Researcher: The target is a GAF domain-containing protein from Comamonadaceae: MNEIQWFVRACQIEGLEAALRELNARVPHRFTGVYRFEGDLMRSLALVDKAGEARPEHLAAVPFKDSFCQYVLREGGFQSGDTGADRRLDGHVYQGVVLSYHGVPVLDDAGQLFGSLCHFDQDSKELSDGEFAMMQRVARVIPAFLRSRSAGIALPAA

The starting minibinder is: SKLTEREKRLLGIMAFFMFIKFKDKINIRPDGSFSLEDAENVERDEGLTPNARRFVRRYVRLQRKFLQ

Predicted complex (target, then binder):
């Protein structure tokens, strides 16, 4: 589809992190990440920090029960532009510190859970409906693209 | 350390958000760590929102437990 050709092309030529940098550039959020569900962990496959200051080792594996990804997977998506005011998150360890989080599930072709794609920030940020829809569209190709890498199309290391 | 694996991962993630949220108030070492004293100074900052204070307090407790 022409609307996501830029993302697919970036994945194929420069890799997933480069494609995520292009996705991140479209939104005000500092961070964009792809995490794989591993039962009790969400493991980073790629993480973009718009400020270029990321410590990937700190966010490489997030306990599932402490993540916002649990709500993405349970609800089929999760959006909070101000977690400090979001009653759904009362008592959550990141409430009021990770002030924005917008996430979509990443499902494989069989409809099974692969992980999540998210934008997040220490400040409150809004995400347009169009950019949330873009997240949903690009999330659909991530697992198929990784299978294409297994078939001989090179990807950057995750 | 008496931390579980989950607590160690949580400590690392919370340290990262301490860094990005409060970097002007803490001294970051090259490995991304900072002292308990710096974390305790952030905890005493009068400008914290209630949620931020709860976060910093939890972080300080975890860092103390890790250092035991």
């Amino acid at each position: 589809m022409n609307e996501i050709q830029w993302f697919v092309r970036a994945c194929q030529i420069e890799g997933l992190e480069a494609a995520l940098r292009e996705l991140n550039a479209r939104v005000p959020h500092r961070f964009t990440g792809v995490y794989r569900f591993e039962g009790d962990l969400m493991r980073s496959l790629a993480l973009v920090d718009k400020a270029g200051e990321a410590r990937p080792e700190h966010l490489a594996a997030v306990p599932f029960k402490d993540s916002f990804c649990q709500y993405v997977l349970r609800e089929g998506g999760f959006q909070s532009g101000d977690t400090g005011a979001d009653r759904r998150l009362d008592g959550h360890v990141y409430q009021g510190v990770v002030l924005s989080y917008h996430g979509v599930p990443v499902l494989d072709d069989a409809g099974q859970l692969f992980g999540s794609l998210c934008h997040f920030d220490q400040d409150s940020k809004e995400l347009s409906d169009g950019e949330f829809a873009m997240m949903q569209r690009v999330a659909r190709v991530i697992p198929a693209f990784l299978r294409s890498r297994s078939a001989g199309i090179a990807l950057p290391a995750a | 350390s008496k931390l579980t694996e989950r607590e160690k991962r949580l400590l690392g993630i919370m340290a990262f958000f301490m860094f990005i949220k409060f970097k002007d108030k803490i001294n970051i070492r090259p490995d991304g760590s900072f002292s308990l004293e710096d974390a305790e100074n952030v905890e005493r900052d009068e400008g914290l929102t209630p949620n931020a204070r709860r976060f910093v307090r939890r972080y300080v407790r975890l860092q103390r437990k890790f250092l035991q």

Modeller: All structures and binding effects here are computed predictions, not laboratory measurements.

Researcher: Which direction does binding move with F16W, I20P and N51L in the binder?

Modeller: Sharply downward, by prediction. Binder F16 and I20 originally rest against target F31, and N51 hydrogen-bonds to the target's G84 backbone. The variant has no reliable placement. Proline may distort helix 1, but its effect cannot be separated from the others.

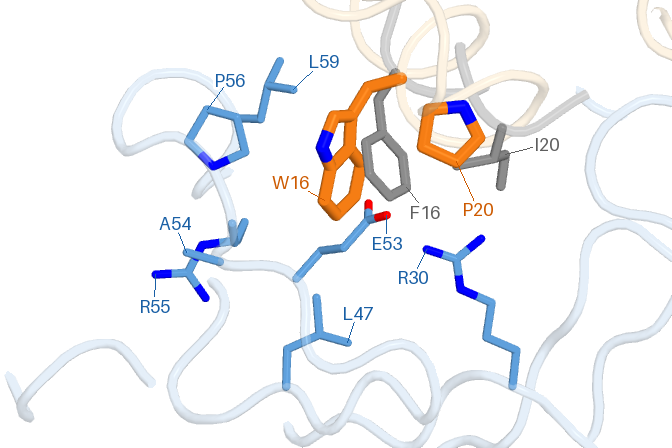
F16W and I20P near target R30, P56 and L59, with old side chains gray, new ones orange and target residues blue. Each close-up shows one of several predicted models, with close polar atoms joined by dashes; the text counts only contacts that most of the models share.

Researcher: Would I20L disrupt binding?

Modeller: No, predicted binding looks undisturbed. Leucine, similarly sized and hydrophobic, meets target F31 and Q122 as isoleucine does, although binder K23 loses its salt bridge to target E53. The start remains the running best.

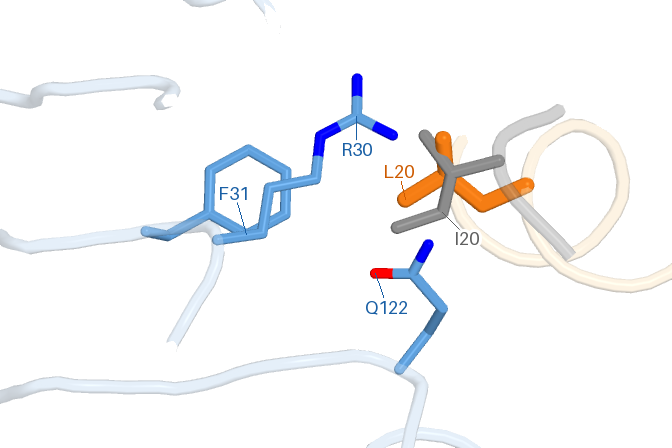
I20L beside target R30, F31 and Q122.

Researcher: Judge the N51K variant: does binding drop?

Modeller: No, it is predicted to climb. On helix 3, lysine preserves asparagine's contacts with target G84 and Q95 and adds a salt bridge to target D90. Its longer reach and positive charge probably explain the gain. N51K joins the running best.

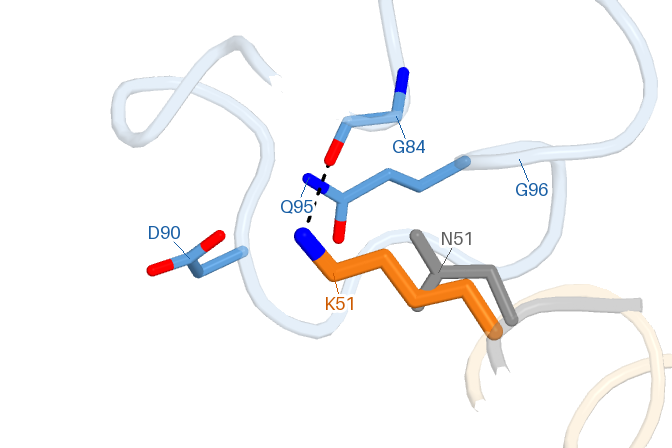
N51K with target G84, D90 and Q95.

Researcher: Would a variant with R9P, I20D and K21Q bind weaker than the running best, or stronger?

Modeller: Weaker, the prediction says. The binder shifts, with position 9 leaving target L41 and P63, and position 21 losing its hydrogen bond to the target's Q122 backbone. Binder D20 pairs with target R30 and hydrogen-bonds to Q122, but approaches the like-charged E53. None of these substitutions is kept.

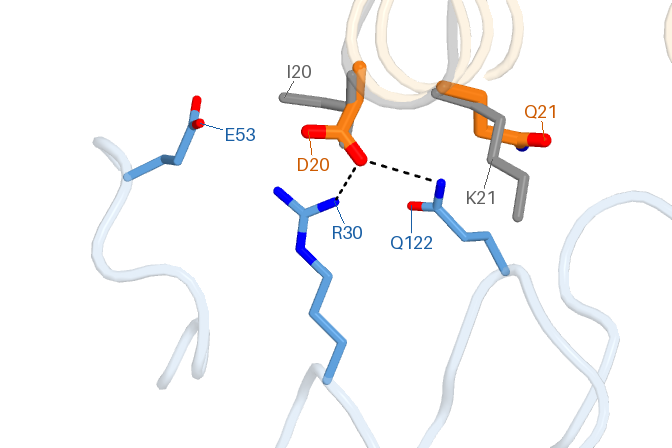
I20D and K21Q near target R30, E53 and Q122, with the old binder overlaid on the new pose.

Researcher: If the running best acquires L10F, M14I and F19G, where does binding go?

Modeller: Far downward, in the model, with no trustworthy pose. Binder L10 and M14 normally cover target V93, while F19 only grazes target E53. Reshaped side chains might fit poorly, and glycine might loosen helix 1, but the cause is unresolved.

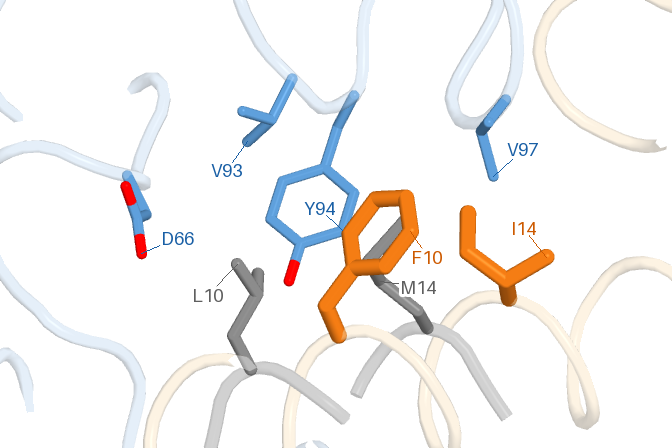
L10F and M14I near target D66, V93 and Y94.

Researcher: Which way does binding move with R9A?

Modeller: Nowhere; the prediction stays about flat. Alanine keeps the contact with target P63 and gives up L41, suggesting that the long, charged side chain is dispensable. The running best retains R9.

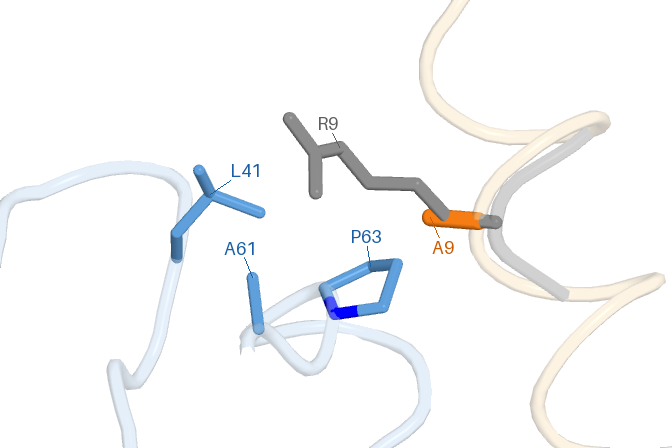
R9A beside target L41, A61 and P63.

Researcher: Would R9W, F16M and F17L together disrupt binding?

Modeller: Yes, predicted binding is badly disrupted. In the running best, F16 lies against target F31 and L59, and F17 against target V98 and F120. The variant cannot be placed with confidence. Losing these rings or adding bulk near target P63 could be responsible.

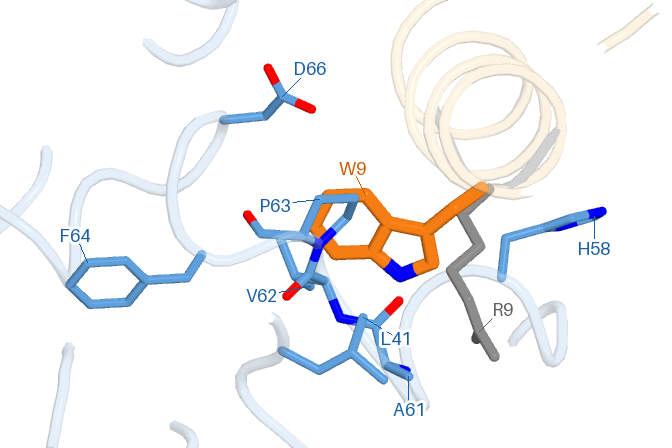
R9W overlaid on the earlier design's pose, near target L41, H58 and P63.

Researcher: Judge R9P alone: does binding drop?

Modeller: Yes, modelled binding drops. Proline abandons target L41 and P63 and only brushes Y94. The binder shifts, parting its L10 from target D66 and its I13 from target V62. Since alanine is tolerated here, the likely trouble is proline's backbone, which cannot donate a helical hydrogen bond.

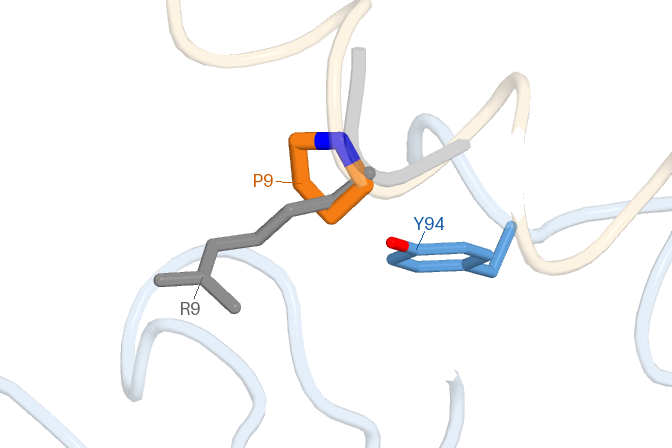
R9P near target Y94, with the old binder overlaid on the new pose.

Researcher: Would the design with R6G, K51T and F55K bind weaker or stronger?

Modeller: Much weaker, by prediction, and its pose is uncertain. It removes the charges that pair with target D66 and D90, and puts lysine where a ring covers target V93 and V97. Any of these could be costly.

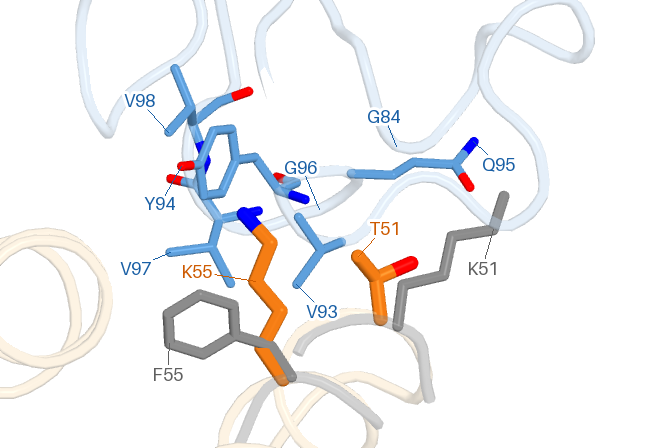
K51T and F55K overlaid on the earlier design's pose, near target G84, V93 and V97.

Researcher: Suppose the running best acquires L10K, G12T and F16H. Where does binding move?

Modeller: A steep fall is predicted, with no dependable pose. Lysine brings charge to a position facing target V93 and Y94, threonine adds bulk near target H58, and histidine puts a more polar ring by target F31 and L59. Their separate effects are unknown.

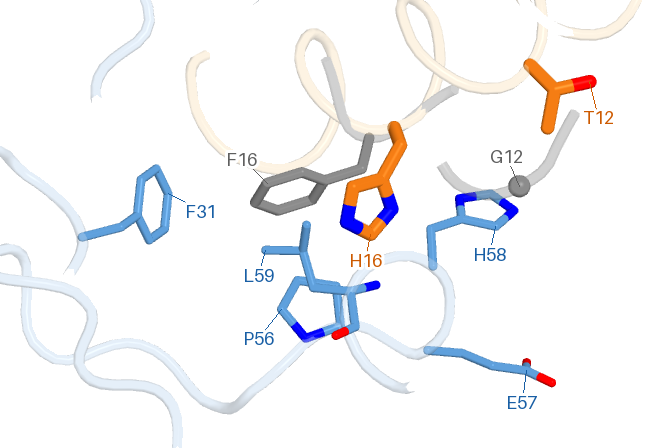
F16H and G12T near target F31, H58 and L59.

Researcher: Which direction does binding move with F19R?

Modeller: Upward, in the prediction, so F19R is carried forward. This helix 1 phenylalanine only skims target E53, arginine finds no lasting partner, and binder K23 loses its salt bridge to that glutamate. The contacts do not explain the gain.

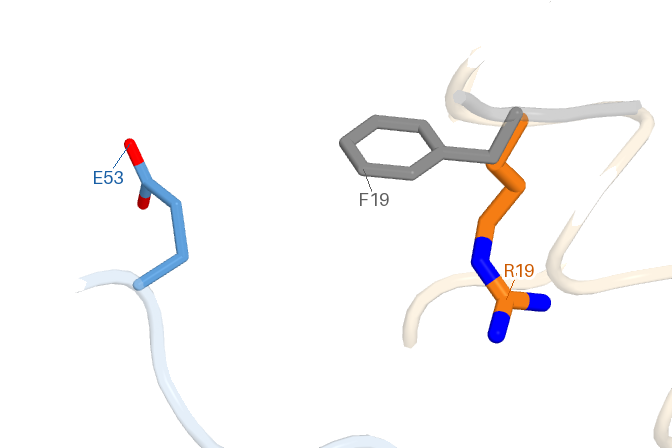
F19R near target E53.

Researcher: Would P50R disrupt binding?

Modeller: No, modelled binding looks much the same. Neither residue at this helix 3 position consistently reaches the target, and the running best is unchanged.

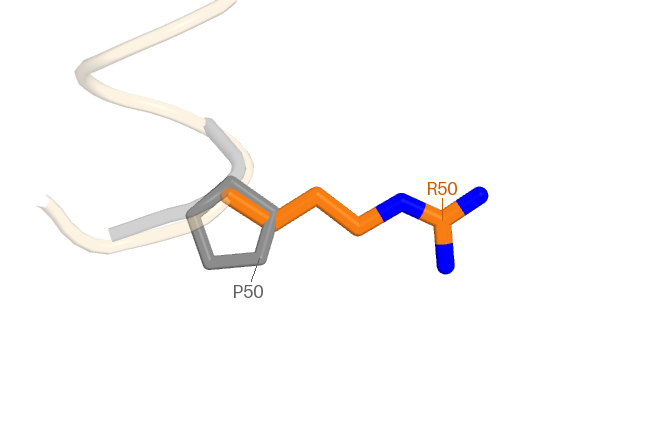
P50R, with no target residue near enough to draw.

Researcher: Judge the design with R9I, G12A and K51R: does binding drop?

Modeller: Yes, it is predicted to drop a long way. Yet binder I9 still touches target P63, though not L41, and binder A12 settles against target H58. Binder R51 keeps lysine's contacts and adds a hydrogen bond to target Q95. Nothing here accounts for so large a loss.

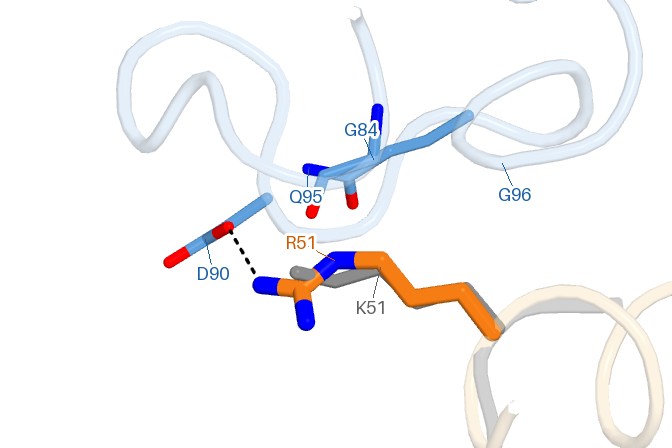
K51R with target G84, D90 and Q95.

Researcher: Would F55V bind weaker than the running best, or stronger?

Modeller: Far weaker, the model suggests. The phenylalanine on helix 3 spans target Y94 and V97, whereas valine reaches only V97. Binder R9, L10 and K21 also lose contacts. Hydrophobic character alone seems insufficient without the ring's size.

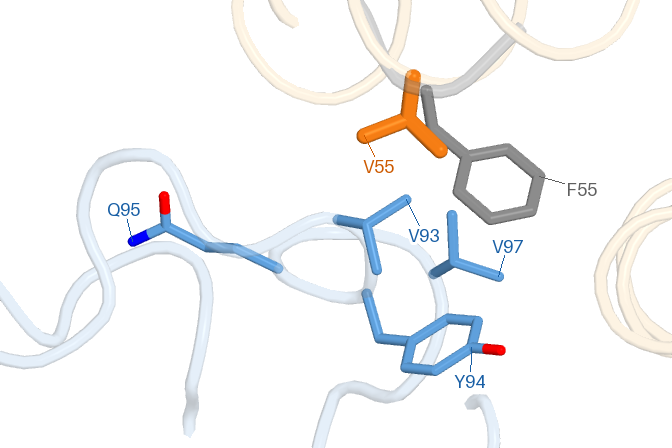
F55V beside target V93, Y94 and V97.

Researcher: If the running best acquires I20D, P50R and F66E, which way does binding go?

Modeller: Upward, by prediction, and all three are carried forward. Binder D20 trades isoleucine's packing on target F31 and Q122 for a salt bridge to R30 and a hydrogen bond to Q122. The pose shifts, bringing binder L10 and M14 onto target V97. Binder positions 50 and 66 make no steady contact, so D20 is a plausible contributor, though it is not isolated. Its earlier appearance in a weaker design comes with R9P, which is harmful alone.

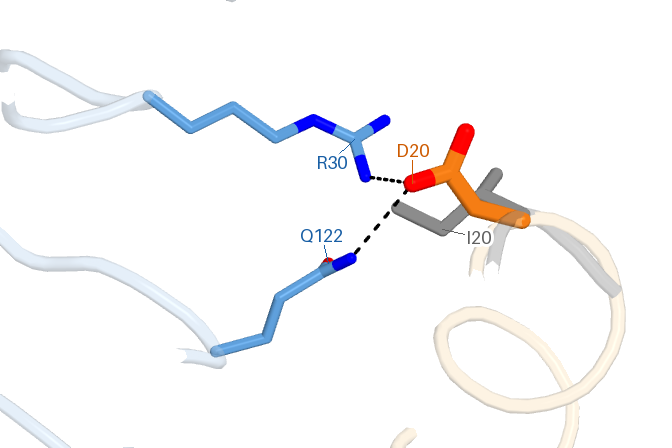
I20D with target R30 and Q122, the old binder overlaid on the new pose.

Researcher: Which direction does binding move with F16D?

Modeller: It stays roughly level in the prediction. In this pose the ring lies against target R30, F31, E53 and P56. Aspartate keeps P56 and forms a salt bridge with R30, which may offset the lost packing. The running best keeps F16.

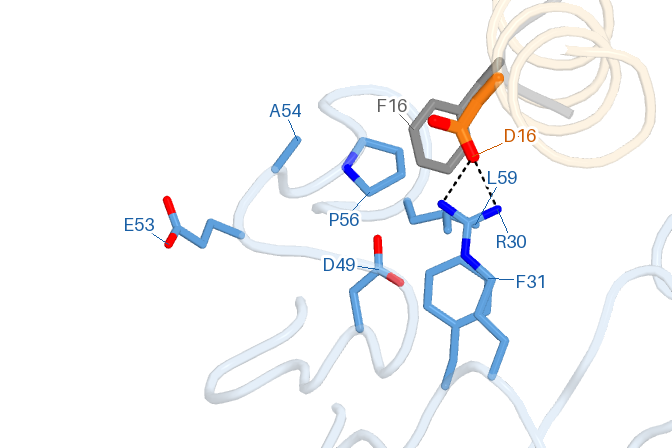
F16D among target R30, F31, E53 and P56.

Researcher: Would F17S disrupt binding?

Modeller: Yes, severely, according to the model. Phenylalanine reaches from helix 1 to target F31, V97 and Q122, while serine retains only Q122. A small polar side chain probably leaves that hydrophobic surface uncovered. Binder D20 also loses its hydrogen bond to target Q122.

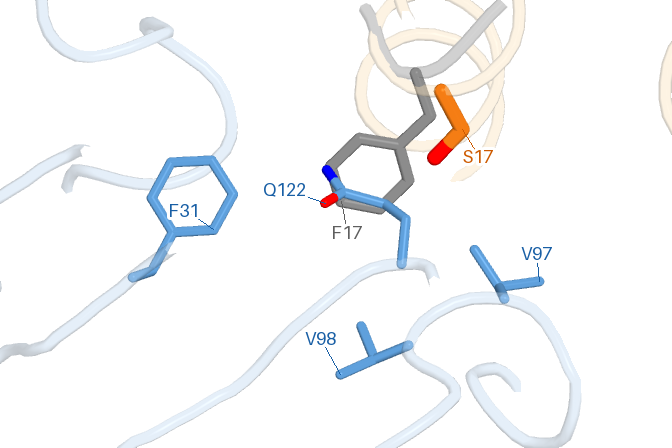
F17S near target F31, V97 and Q122.

Researcher: Judge R9I, F16H and D20I together: does binding drop?

Modeller: Yes, computed binding drops. Binder I20 returns to target F31, giving up the salt bridge to R30. Binder H16 moves toward target H58 and L59, while binder I9 keeps only target P63. The pose shifts too. Losing the charge pair may matter, but the substitutions cannot be disentangled.

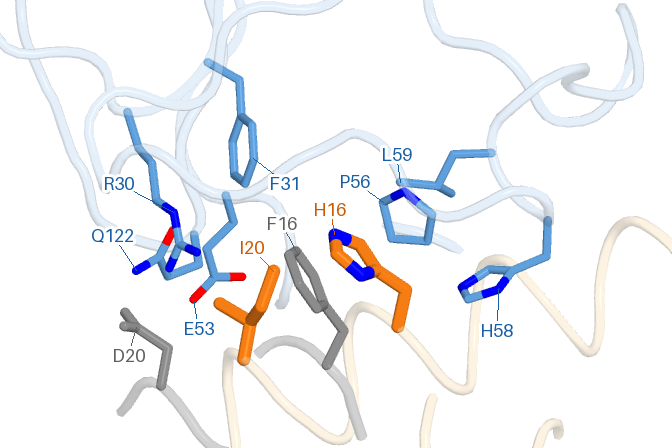
F16H and D20I near target R30, F31, H58 and Q122.

Researcher: Would F55E bind weaker or stronger?

Modeller: It is expected to bind much more weakly. Glutamate touches target G96 instead of V97, and binder L10 loses target V93 and V97. As with valine, removing the large ring seems to undermine packing here, and a charge is a poor match for these nonpolar residues.

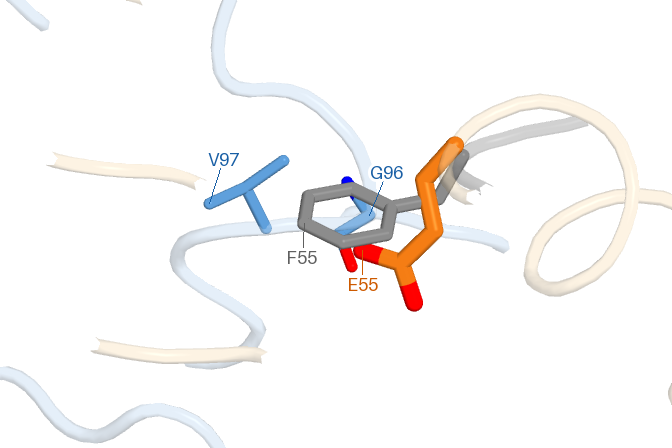
F55E near target G96 and V97, with the old binder overlaid on the new pose.

Researcher: Which design is best overall?

Modeller: The one carrying F19R, I20D, P50R, N51K and F66E. It is predicted to bind far better than the start, with a confidently modelled interface: SKLTEREKRLLGIMAFFMRDKFKDKINIRPDGSFSLEDAENVERDEGLTRKARRFVRRYVRLQRKELQ

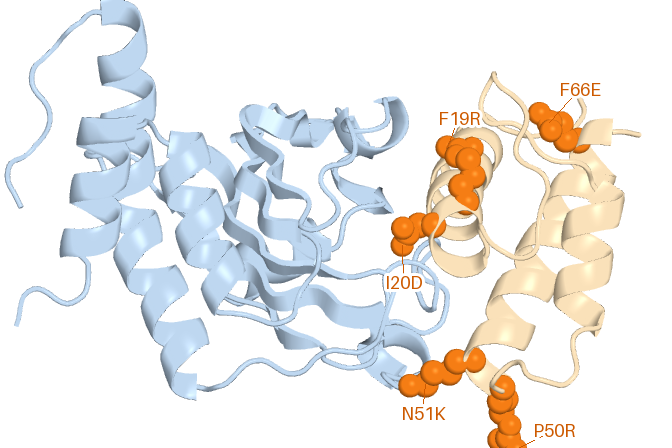
The whole final complex, with the target pale blue, the binder pale orange and side chains that differ from the start as orange spheres.

Researcher: What does this target want from a binder?

Modeller: The predictions favor a hydrophobic center. On binder helix 1, L10, I13, M14 and F17 cover target F31, L59, V93, Y94 and V97, joined by F55 from helix 3. Single substitutions make the clearest case for large aromatic side chains at binder positions 17 and 55.

Around that center, they favor complementary charges. Binder R6 pairs with target D66, binder D20 with target R30, and binder K21 with target D123. Lysine at binder position 51 helps on its own, pairing first with target D90 and, in the final pose, D82. Arginine is favored at binder position 19 for reasons the contacts leave open. There is some freedom too: binder position 9 accepts alanine in the earlier pose, and 16 accepts aspartate in the final one.

The predictions argue against proline within helix 1, a small polar residue at binder position 17, and a small or charged one at 55. They also disfavor R9I, G12A and K51R together, despite the added contacts.